# Mutating a nanobody against Ruminococcus sigma-70

The target was RNA polymerase subunit sigma-70 from Ruminococcus, possibly a single domain of it: MTETELTTRHWLNRAFYADKKAKALEMLVRQCRERAEGLSRCSEGNDKGRSDGAENGTENALMKLAEMERKADAQRVEAVNVLAEIQTIISGLHDDDLEAVLIHRYILFHTIEQTAEIMNYHPNTVKSKVKKAIQKLCTEMS

The starting binder was a 113-residue nanobody (VHH): QVQLQESGGGLVQAGGSLRLSCAASGNISDIKFMGWYRQAPGKEREFVAAIFGSGNTAYADSVKGRFTISRDNAKNTVYLQMNSLKPEDTAVYYCASVYRGYWGQGTQVTVSS

In silico complex, binder last:
């Protein structure tokens, strides 16, 4: 695989990594929310004469949750924007079959085998069409 | 290595038109793909339009039918004709060859109601 083909594959994979990061941040938000809710329950159950330590921990947890939510929302928007960019640029190939193969692989994140099943191709045919599509895109984007 | 310079931004009334220019200079023989991106205040940068080495074009759904990208190879310049402008089009517009990592400094477009 040539250096320019590797660069093109890396460029296409931006959507996958942006999507994975967005999902990871959403999982961290859930974790952070559970901790904040746990501290609130503990603070309510134990907070008869020790207001400063429990209240500070709850406030810190809620501030951290709000910041994590902002980061997760920003990353989700970034992931949507990257997907839309790549999908639009793939459409510029003006080859319906190669476009469809790239959509399965790089927008929908289907494996070679899943793509082959959906499109009624042999997996080796999908591999060949992916290579051809990347070569064409590499030429167009140079 | 490559310098990209946008121009043509400004203030325009809703429904109006602007034409943005992106002049390329330096070692430009390898640059065949050019795109326009925009970033509104408080929002992430988004794709607007692209022109490929083949002459093929691609547009974001939000601008299809209103914006037209074109190229003058003799001048090493890419244009974005923006018609039927809306307040939502207000942003800093950047030209770029993102595959090669080249970005212009941006030009402000402001669409008033």
């Amino acid at each position: 695989m040539t250096e320019t083909e590797l660069t093109t594959r890396h460029w296409l994979n931006r959507a996958f990594y942006a999507d994975k990061k967005a999902k990871a941040l959403e999982m961290l938000v859930r974790q952070c929310r559970e901790r904040a809710e746990g501290l609130s329950r503990c603070s309510e159950g134990n907070d008869k004469g020790r207001s400063d330590g429990a209240e500070n921990g709850t406030e810190n947890a809620l501030m951290k949750l709000a910041e994590m939510e902002r980061k997760a929302d920003a990353q989700r928007v970034e992931a949507v924007n990257v997907l839309a960019e790549i999908q639009t640029i793939i459409s510029g190939l003006h080859d319906d079959d190669l476009e469809a193969v790239l959509i399965h692989r790089y927008i929908l994140f289907h494996t070679i085998e899943q793509t082959a099943e959906i499109m009624n191709y042999h997996p080796n045919t999908v591999k060949s069409k992916v290579k051809k599509a990347i070569q064409k895109l590499c030429t167009e984007m140079s | 290595q490559v310098q990209l310079q946008e121009s043509g931004g400004g203030l325009v009334q809703a429904g109006g038109s602007l034409r943005l220019s992106c002049a390329a200079s330096g070692n430009i023989s390898d640059i065949k793909f050019m795109g326009w991106y925009r970033q509104a205040p408080g929002k992430e940068r988004e794709f607007v339009a692209a022109i490929f080495g083949s002459g093929n074009t691609a547009y974001a759904d939000s601008v299809k039918g209103r914006f037209t990208i074109s190229r003058d190879n003799a001048k090493n310049t890419v244009y974005l004709q923006m018609n039927s402008l809306k307040p939502e089009d207000t942003a800093v517009y950047y030209c770029a060859s993102v595959y090669r990592g080249y970005w212009g400094q941006g030009t402000q477009v402001t669409v008033s109601s």

The site was mostly helical, taking in the target's T4, T7 and T8, a stretch from V77 to G92, the loop residue H94 and the C-terminal E140, M141 and S142. The binder met it with all three CDRs and with framework residues Y37, E44 and F47. Numbering is sequential along each chain and follows no antibody scheme.

Every structure and outcome here was computed, and no affinity was measured. Each step was compared with the incumbent, the best design up to that point.

## 1. D30S

The binder's D30, in CDR1, only grazed the target's S142. Replacing it with serine was predicted to be neutral, and the incumbent stayed.

S30 was just as peripheral, although the binder's G53 gained a backbone hydrogen bond with the target's E140. The acidic side chain apparently mattered little at this edge.

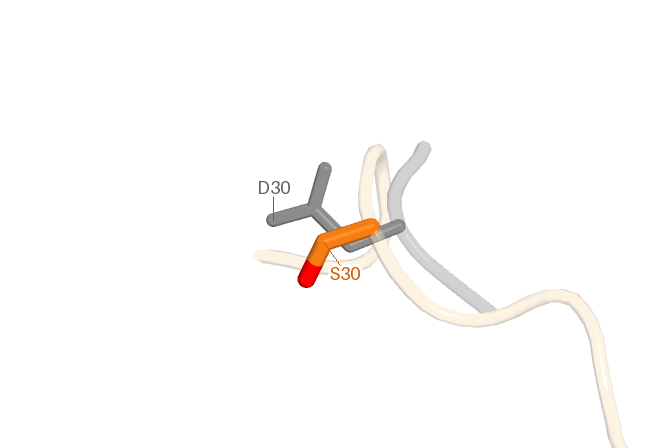
The D30S mutation, with no target residue near enough to draw; close-ups show the old side chain in gray, the new one in orange and target residues in blue. Only one of the repeated predictions is pictured each time, with dashes for its possible hydrogen bonds; only those that persist from model to model count as bonds in the text.

## 2. F33Y

The binder's F33, in CDR1, lay against the target's I89 and M141 and made a backbone hydrogen bond with S142. With tyrosine there, computed binding went down, and the mutation was dropped.

The variant could not be placed reliably on the target. Tyrosine adds only a hydroxyl, which may have lacked room or a polar partner among these hydrophobic side chains.

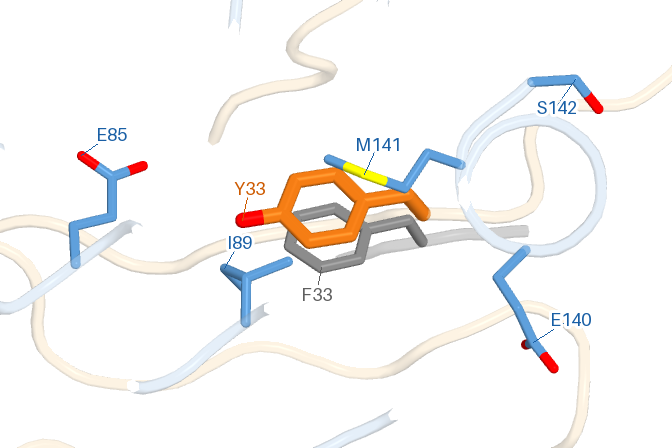
F33Y with the target's E85, I89, E140, M141 and S142.

## 3. F33Y and S54G

This step paired F33Y, at the contact with the target's I89 and M141, with S54G in CDR2. The binder's S54 had hydrogen-bonded to the target's E140 through both backbone and side chain. The pair was predicted to be strongly deleterious and was discarded.

Again the binding geometry was uncertain. The loss exceeded that from F33Y alone, suggesting an added cost from removing the serine hydroxyl or loosening the loop with glycine.

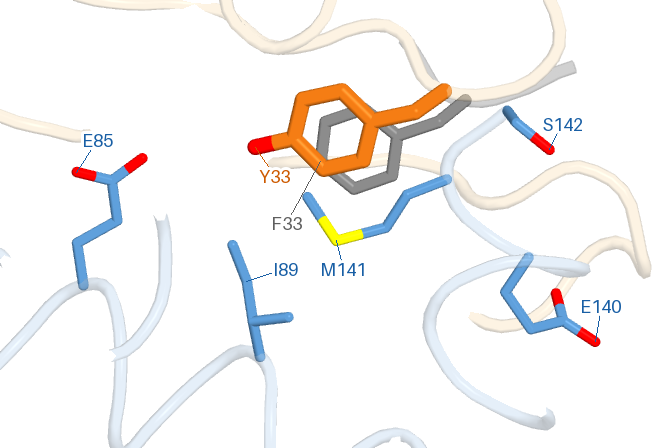
The F33Y half of the pair, with the target's E85, I89, E140, M141 and S142.

## 4. F33A and Y99L

The binder's F33, beside the target's I89 and M141, became alanine, and Y99 in CDR3 became leucine. Y99 had rested against the target's T7, T8 and M141, hydrogen-bonding to T8 and the backbone of T4. Computed binding went up, and the double mutant became the incumbent.

A33 touched M141 and made a backbone hydrogen bond with it, while L99 met T7, W11 and M141. The binder's V98 gained packing and a backbone hydrogen bond with W11, and G53 bonded to the backbone of E140. The binder's K32 and N56 lost their bonds to S142 and G92, respectively. Smaller side chains may have let the loops settle closer, but neither mutation could be credited alone.

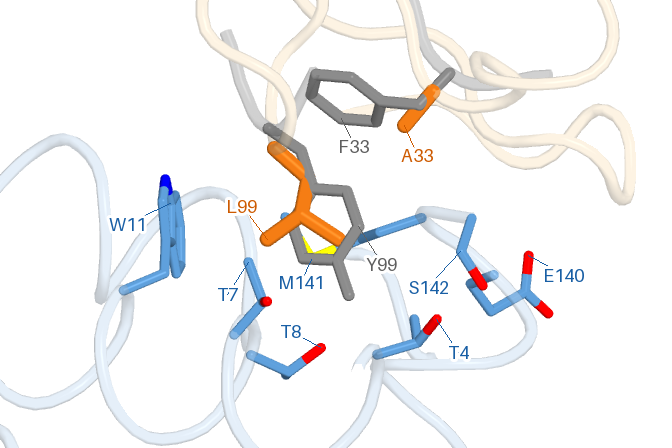
Y99L and F33A with the target's T4, T7, T8, W11, E140, M141 and S142.

## 5. S54R

The binder's S54, hydrogen-bonded to the target's E140, was changed to arginine. This was predicted to be very harmful, so the serine stayed.

R54 lay along E140 and formed a salt bridge with it. The binder's F52 gained contact with M141, while L99 lost T7. These contacts did not explain so large a drop; perhaps a long, flexible side chain was a poor substitute for a short hydrogen bond.

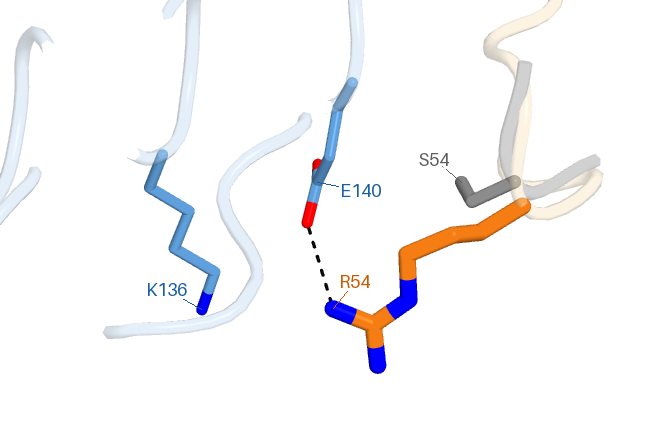
S54R with the target's K136 and E140.

## 6. N56A

In the incumbent, the binder's N56 in CDR2 only brushed the target's G92, H94 and E140. Trimming it to alanine sent computed binding sharply down, and the mutation was rejected.

No dependable pose emerged. Such light contacts hardly accounted for the loss, though the asparagine may have supported the shape of CDR2 or offered a polar group to the target's backbone.

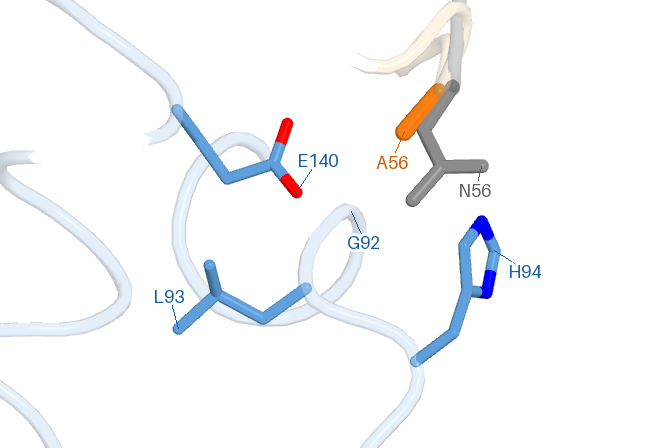
N56A, overlaid on the earlier design's pose, with the target's G92, L93, H94 and E140.

## 7. S54D

Aspartate was next to replace the binder's S54, the hydrogen-bond partner of the target's E140. The prediction was strongly deleterious, leaving the incumbent in place.

The model found no convincing placement. A carboxylate would be expected to repel E140, but the positive arginine had also fared badly, so the position seemed to need a small, neutral hydrogen-bond donor.

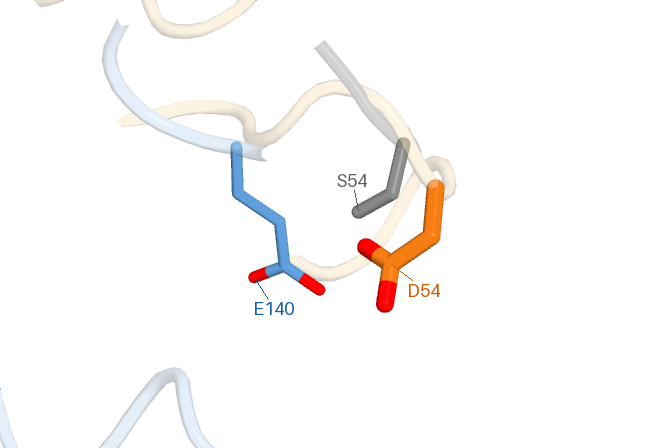
S54D with the target's E140.

## 8. F52D

The binder's F52, in CDR2, covered the target's I89, G92 and E140. Computed binding fell steeply with aspartate in its place, and F52 was retained.

The complex could not be modelled with confidence. The mutation probably cost nonpolar packing while also bringing a negative charge near E140.

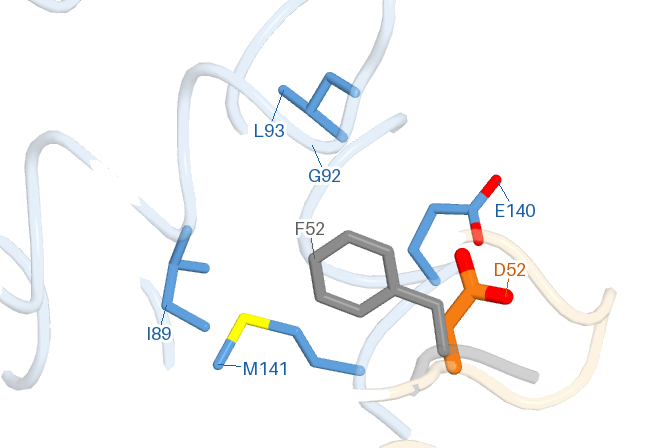
F52D, overlaid on the earlier design's pose, with the target's I89, G92, L93, E140 and M141.

## 9. N56Y and Y59F

Both of these CDR2 residues had made only light contact, the binder's N56 with the target's G92, H94 and E140, and Y59 with T88. Together, N56Y and Y59F were predicted to be very harmful, and neither was kept.

The pose was again unresolved. This step could not separate the mutations, but the earlier result with alanine cast suspicion on the loss of N56.

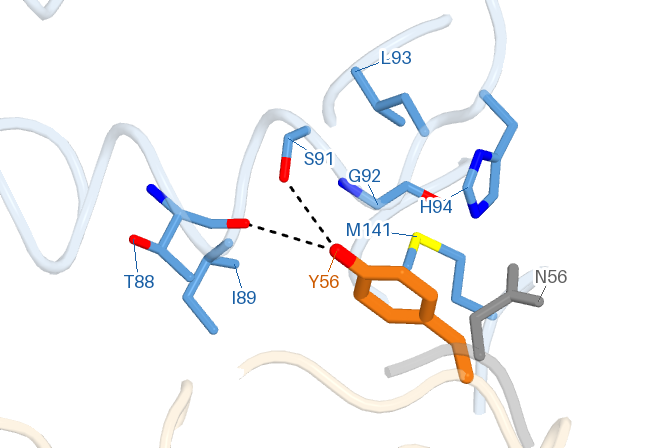
N56Y with the target's T88, I89, S91, G92, L93, H94 and M141.

## 10. A58V

The binder's A58, in CDR2, sat against the target's T88. Valine was predicted to be beneficial, and this variant took over as the incumbent.

V58 kept the T88 contact and also reached I89. Its extra methyl groups likely filled spare room against the helix without adding a polar group that needed a partner.

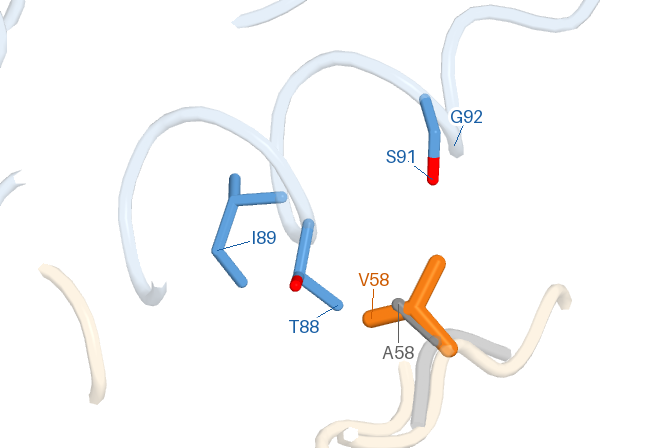
A58V with the target's T88, I89, S91 and G92.

## 11. V98Y

The binder's V98, in CDR3, touched the target's W11 and M141, and its backbone hydrogen-bonded to W11. With tyrosine, computed binding dropped a long way, and the valine stayed.

Y98 contacted W11, I89 and M141, but the backbone bond was absent and the binder's V58 lost I89. The ring may have been too bulky, shifting its neighbors out of position.

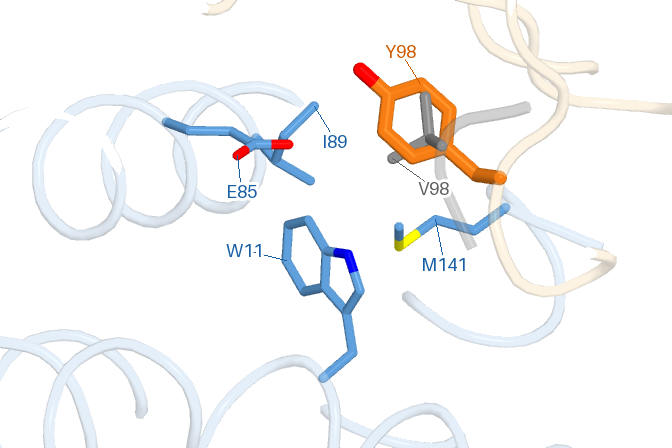
V98Y with the target's W11, E85, I89 and M141.

## 12. Y59R and V98Y

Here V98Y was combined with Y59R. The binder's V98 had engaged the target's W11 and M141, whereas Y59 only skimmed T88. The combination was predicted to be harmful and was set aside.

R59 remained marginal, and Y98 again met W11, I89 and M141 without the backbone bond. The binder's A33 gained a backbone hydrogen bond with S142, while its framework R45 lost one to N81. The drop was smaller than with V98Y alone, so arginine may have softened it, though its own contacts did not show how.

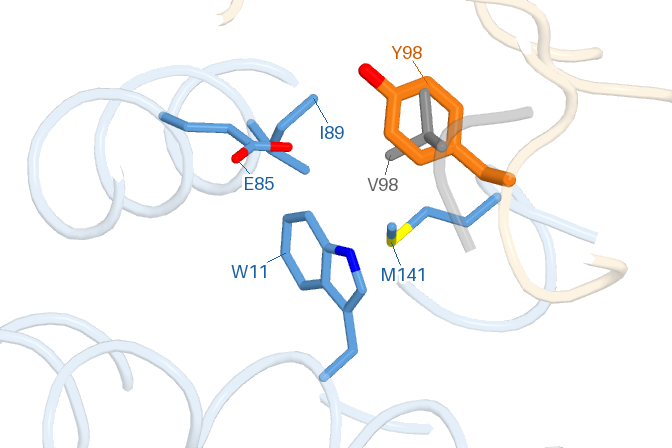
The V98Y half of the pair, with the target's W11, E85, I89 and M141.

## 13. I31L and L99S

The binder's I31, in CDR1, had scarcely reached the target's S142, while L99 lay against T7, W11 and M141. Changing them to leucine and serine, respectively, left computed binding about level, and the incumbent stood.

L31 made no consistent contact, and S99 kept only W11. The binder's G53 lost its backbone bond with E140, and V98 lost M141. The contacts did not explain why this was tolerated, but leucine at 99 seemed dispensable, at least alongside I31L.

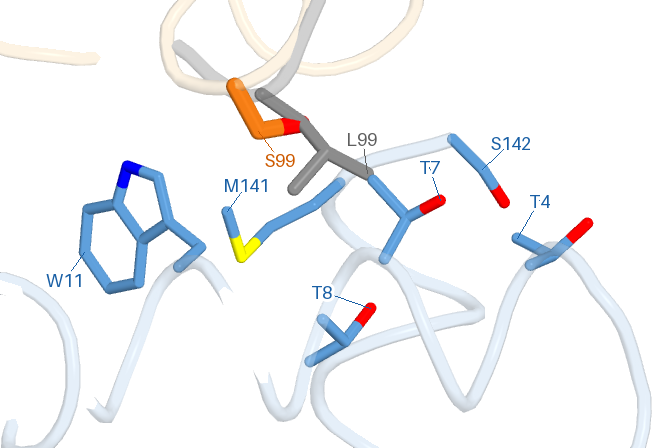
L99S with the target's T4, T7, T8, W11, M141 and S142.

## 14. Y59F

The binder's Y59, at the fringe of the target's T88, was changed to phenylalanine on its own. The mutation was predicted to be harmless but no improvement, and it was not carried forward.

F59 touched T88 just as lightly, so the hydroxyl appeared unimportant. This pointed to N56Y as the likelier cause of the loss in step 9, although the incumbent had since changed.

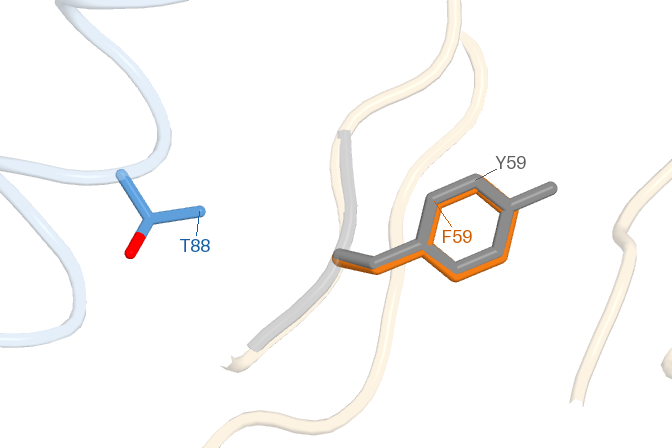
Y59F with the target's T88.

## 15. F52L

The binder's F52, still over the target's I89, G92 and E140, became leucine. This was predicted to be helpful, and the variant became the incumbent.

L52 kept G92 and E140 but gave up I89. The binder's K32 gained hydrogen bonds to the backbones of M141 and S142, and the backbone of G53 made a further bond to E140. Unlike aspartate, leucine stayed nonpolar, and its smaller size plausibly let the target's C-terminus draw closer to the loops.

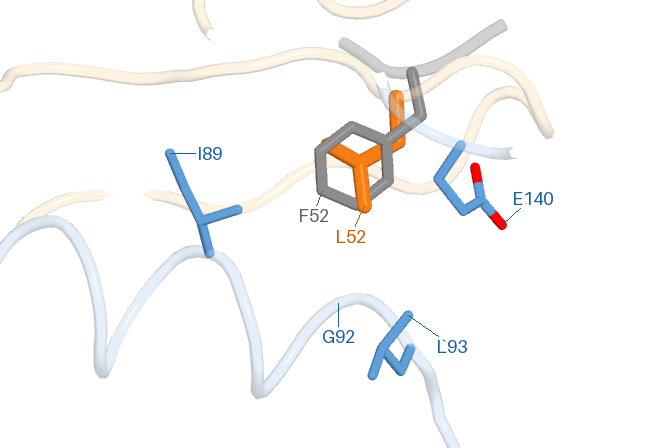
F52L with the target's I89, G92, L93 and E140.

## 16. D30I and L52Y

The binder's D30 lightly touched the target's M141 and S142, and L52 lay against G92 and E140. With isoleucine at 30 and tyrosine at 52, computed binding went far down, and both mutations were dropped.

I30 only grazed S142. Y52 contacted I89, G92 and E140 and hydrogen-bonded to the backbone of I89, while the binder's L99 gained S142. However, the K32 and G53 bonds that had arrived with L52 disappeared. That reversal suggested the ring was the problem, though D30I was never tested alone.

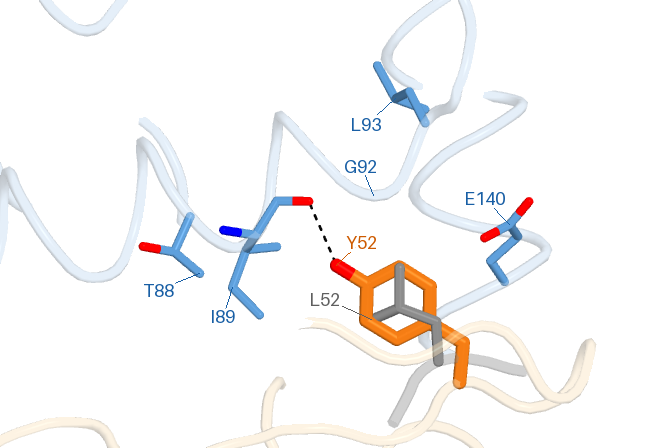
L52Y with the target's T88, I89, G92, L93 and E140.

## The resulting design

The best design overall, from step 15, carried F33A, F52L, A58V and Y99L: QVQLQESGGGLVQAGGSLRLSCAASGNISDIKAMGWYRQAPGKEREFVAAILGSGNTVYADSVKGRFTISRDNAKNTVYLQMNSLKPEDTAVYYCASVLRGYWGQGTQVTVSS

Its predicted binding was far better than that of the starting design, and its interface was modelled with confidence.

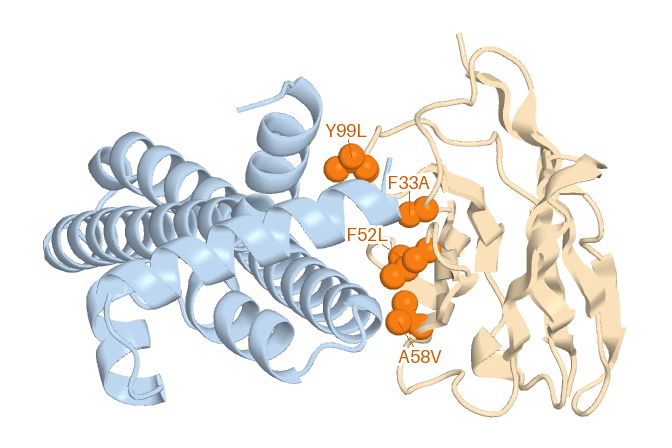
The whole final complex, with the target in pale blue, the binder in pale orange and the side chains that differ from the start as orange spheres.

## What this target wants from a binder

The predictions favored compact nonpolar side chains against the target's W11, T88, I89, G92 and M141. In the binder, that meant leucine at 52 and valine at 58 and 98. Alanine at 33 and leucine at 99 helped as a pair, with 99 appearing tolerant of serine.

They also favored hydrogen bonds to the target's C-terminus, from the binder's K32 and A33 to M141 and from G53 and a small, neutral S54 to E140. The binder's N56 was best kept, and in the final model it bonded to the target's G92 and H94.

The binder's framework Y37 and F47 met the target's E85, T88 and I89, R45 bonded to N81, and R100 in CDR3 formed a salt bridge with E3. None of these was mutated, nor was the binder's E44, which sat near the like-charged E78. Positions 30, 31 and 59 made little contact.

The predictions disfavored tyrosine at 33 and 98, and probably at 52 and 56, along with aspartate at 52 and either charge at 54. A new salt bridge or a larger contact patch did not ensure better computed binding, and the designs that fared best left room for the binder's backbone to hydrogen-bond with the target.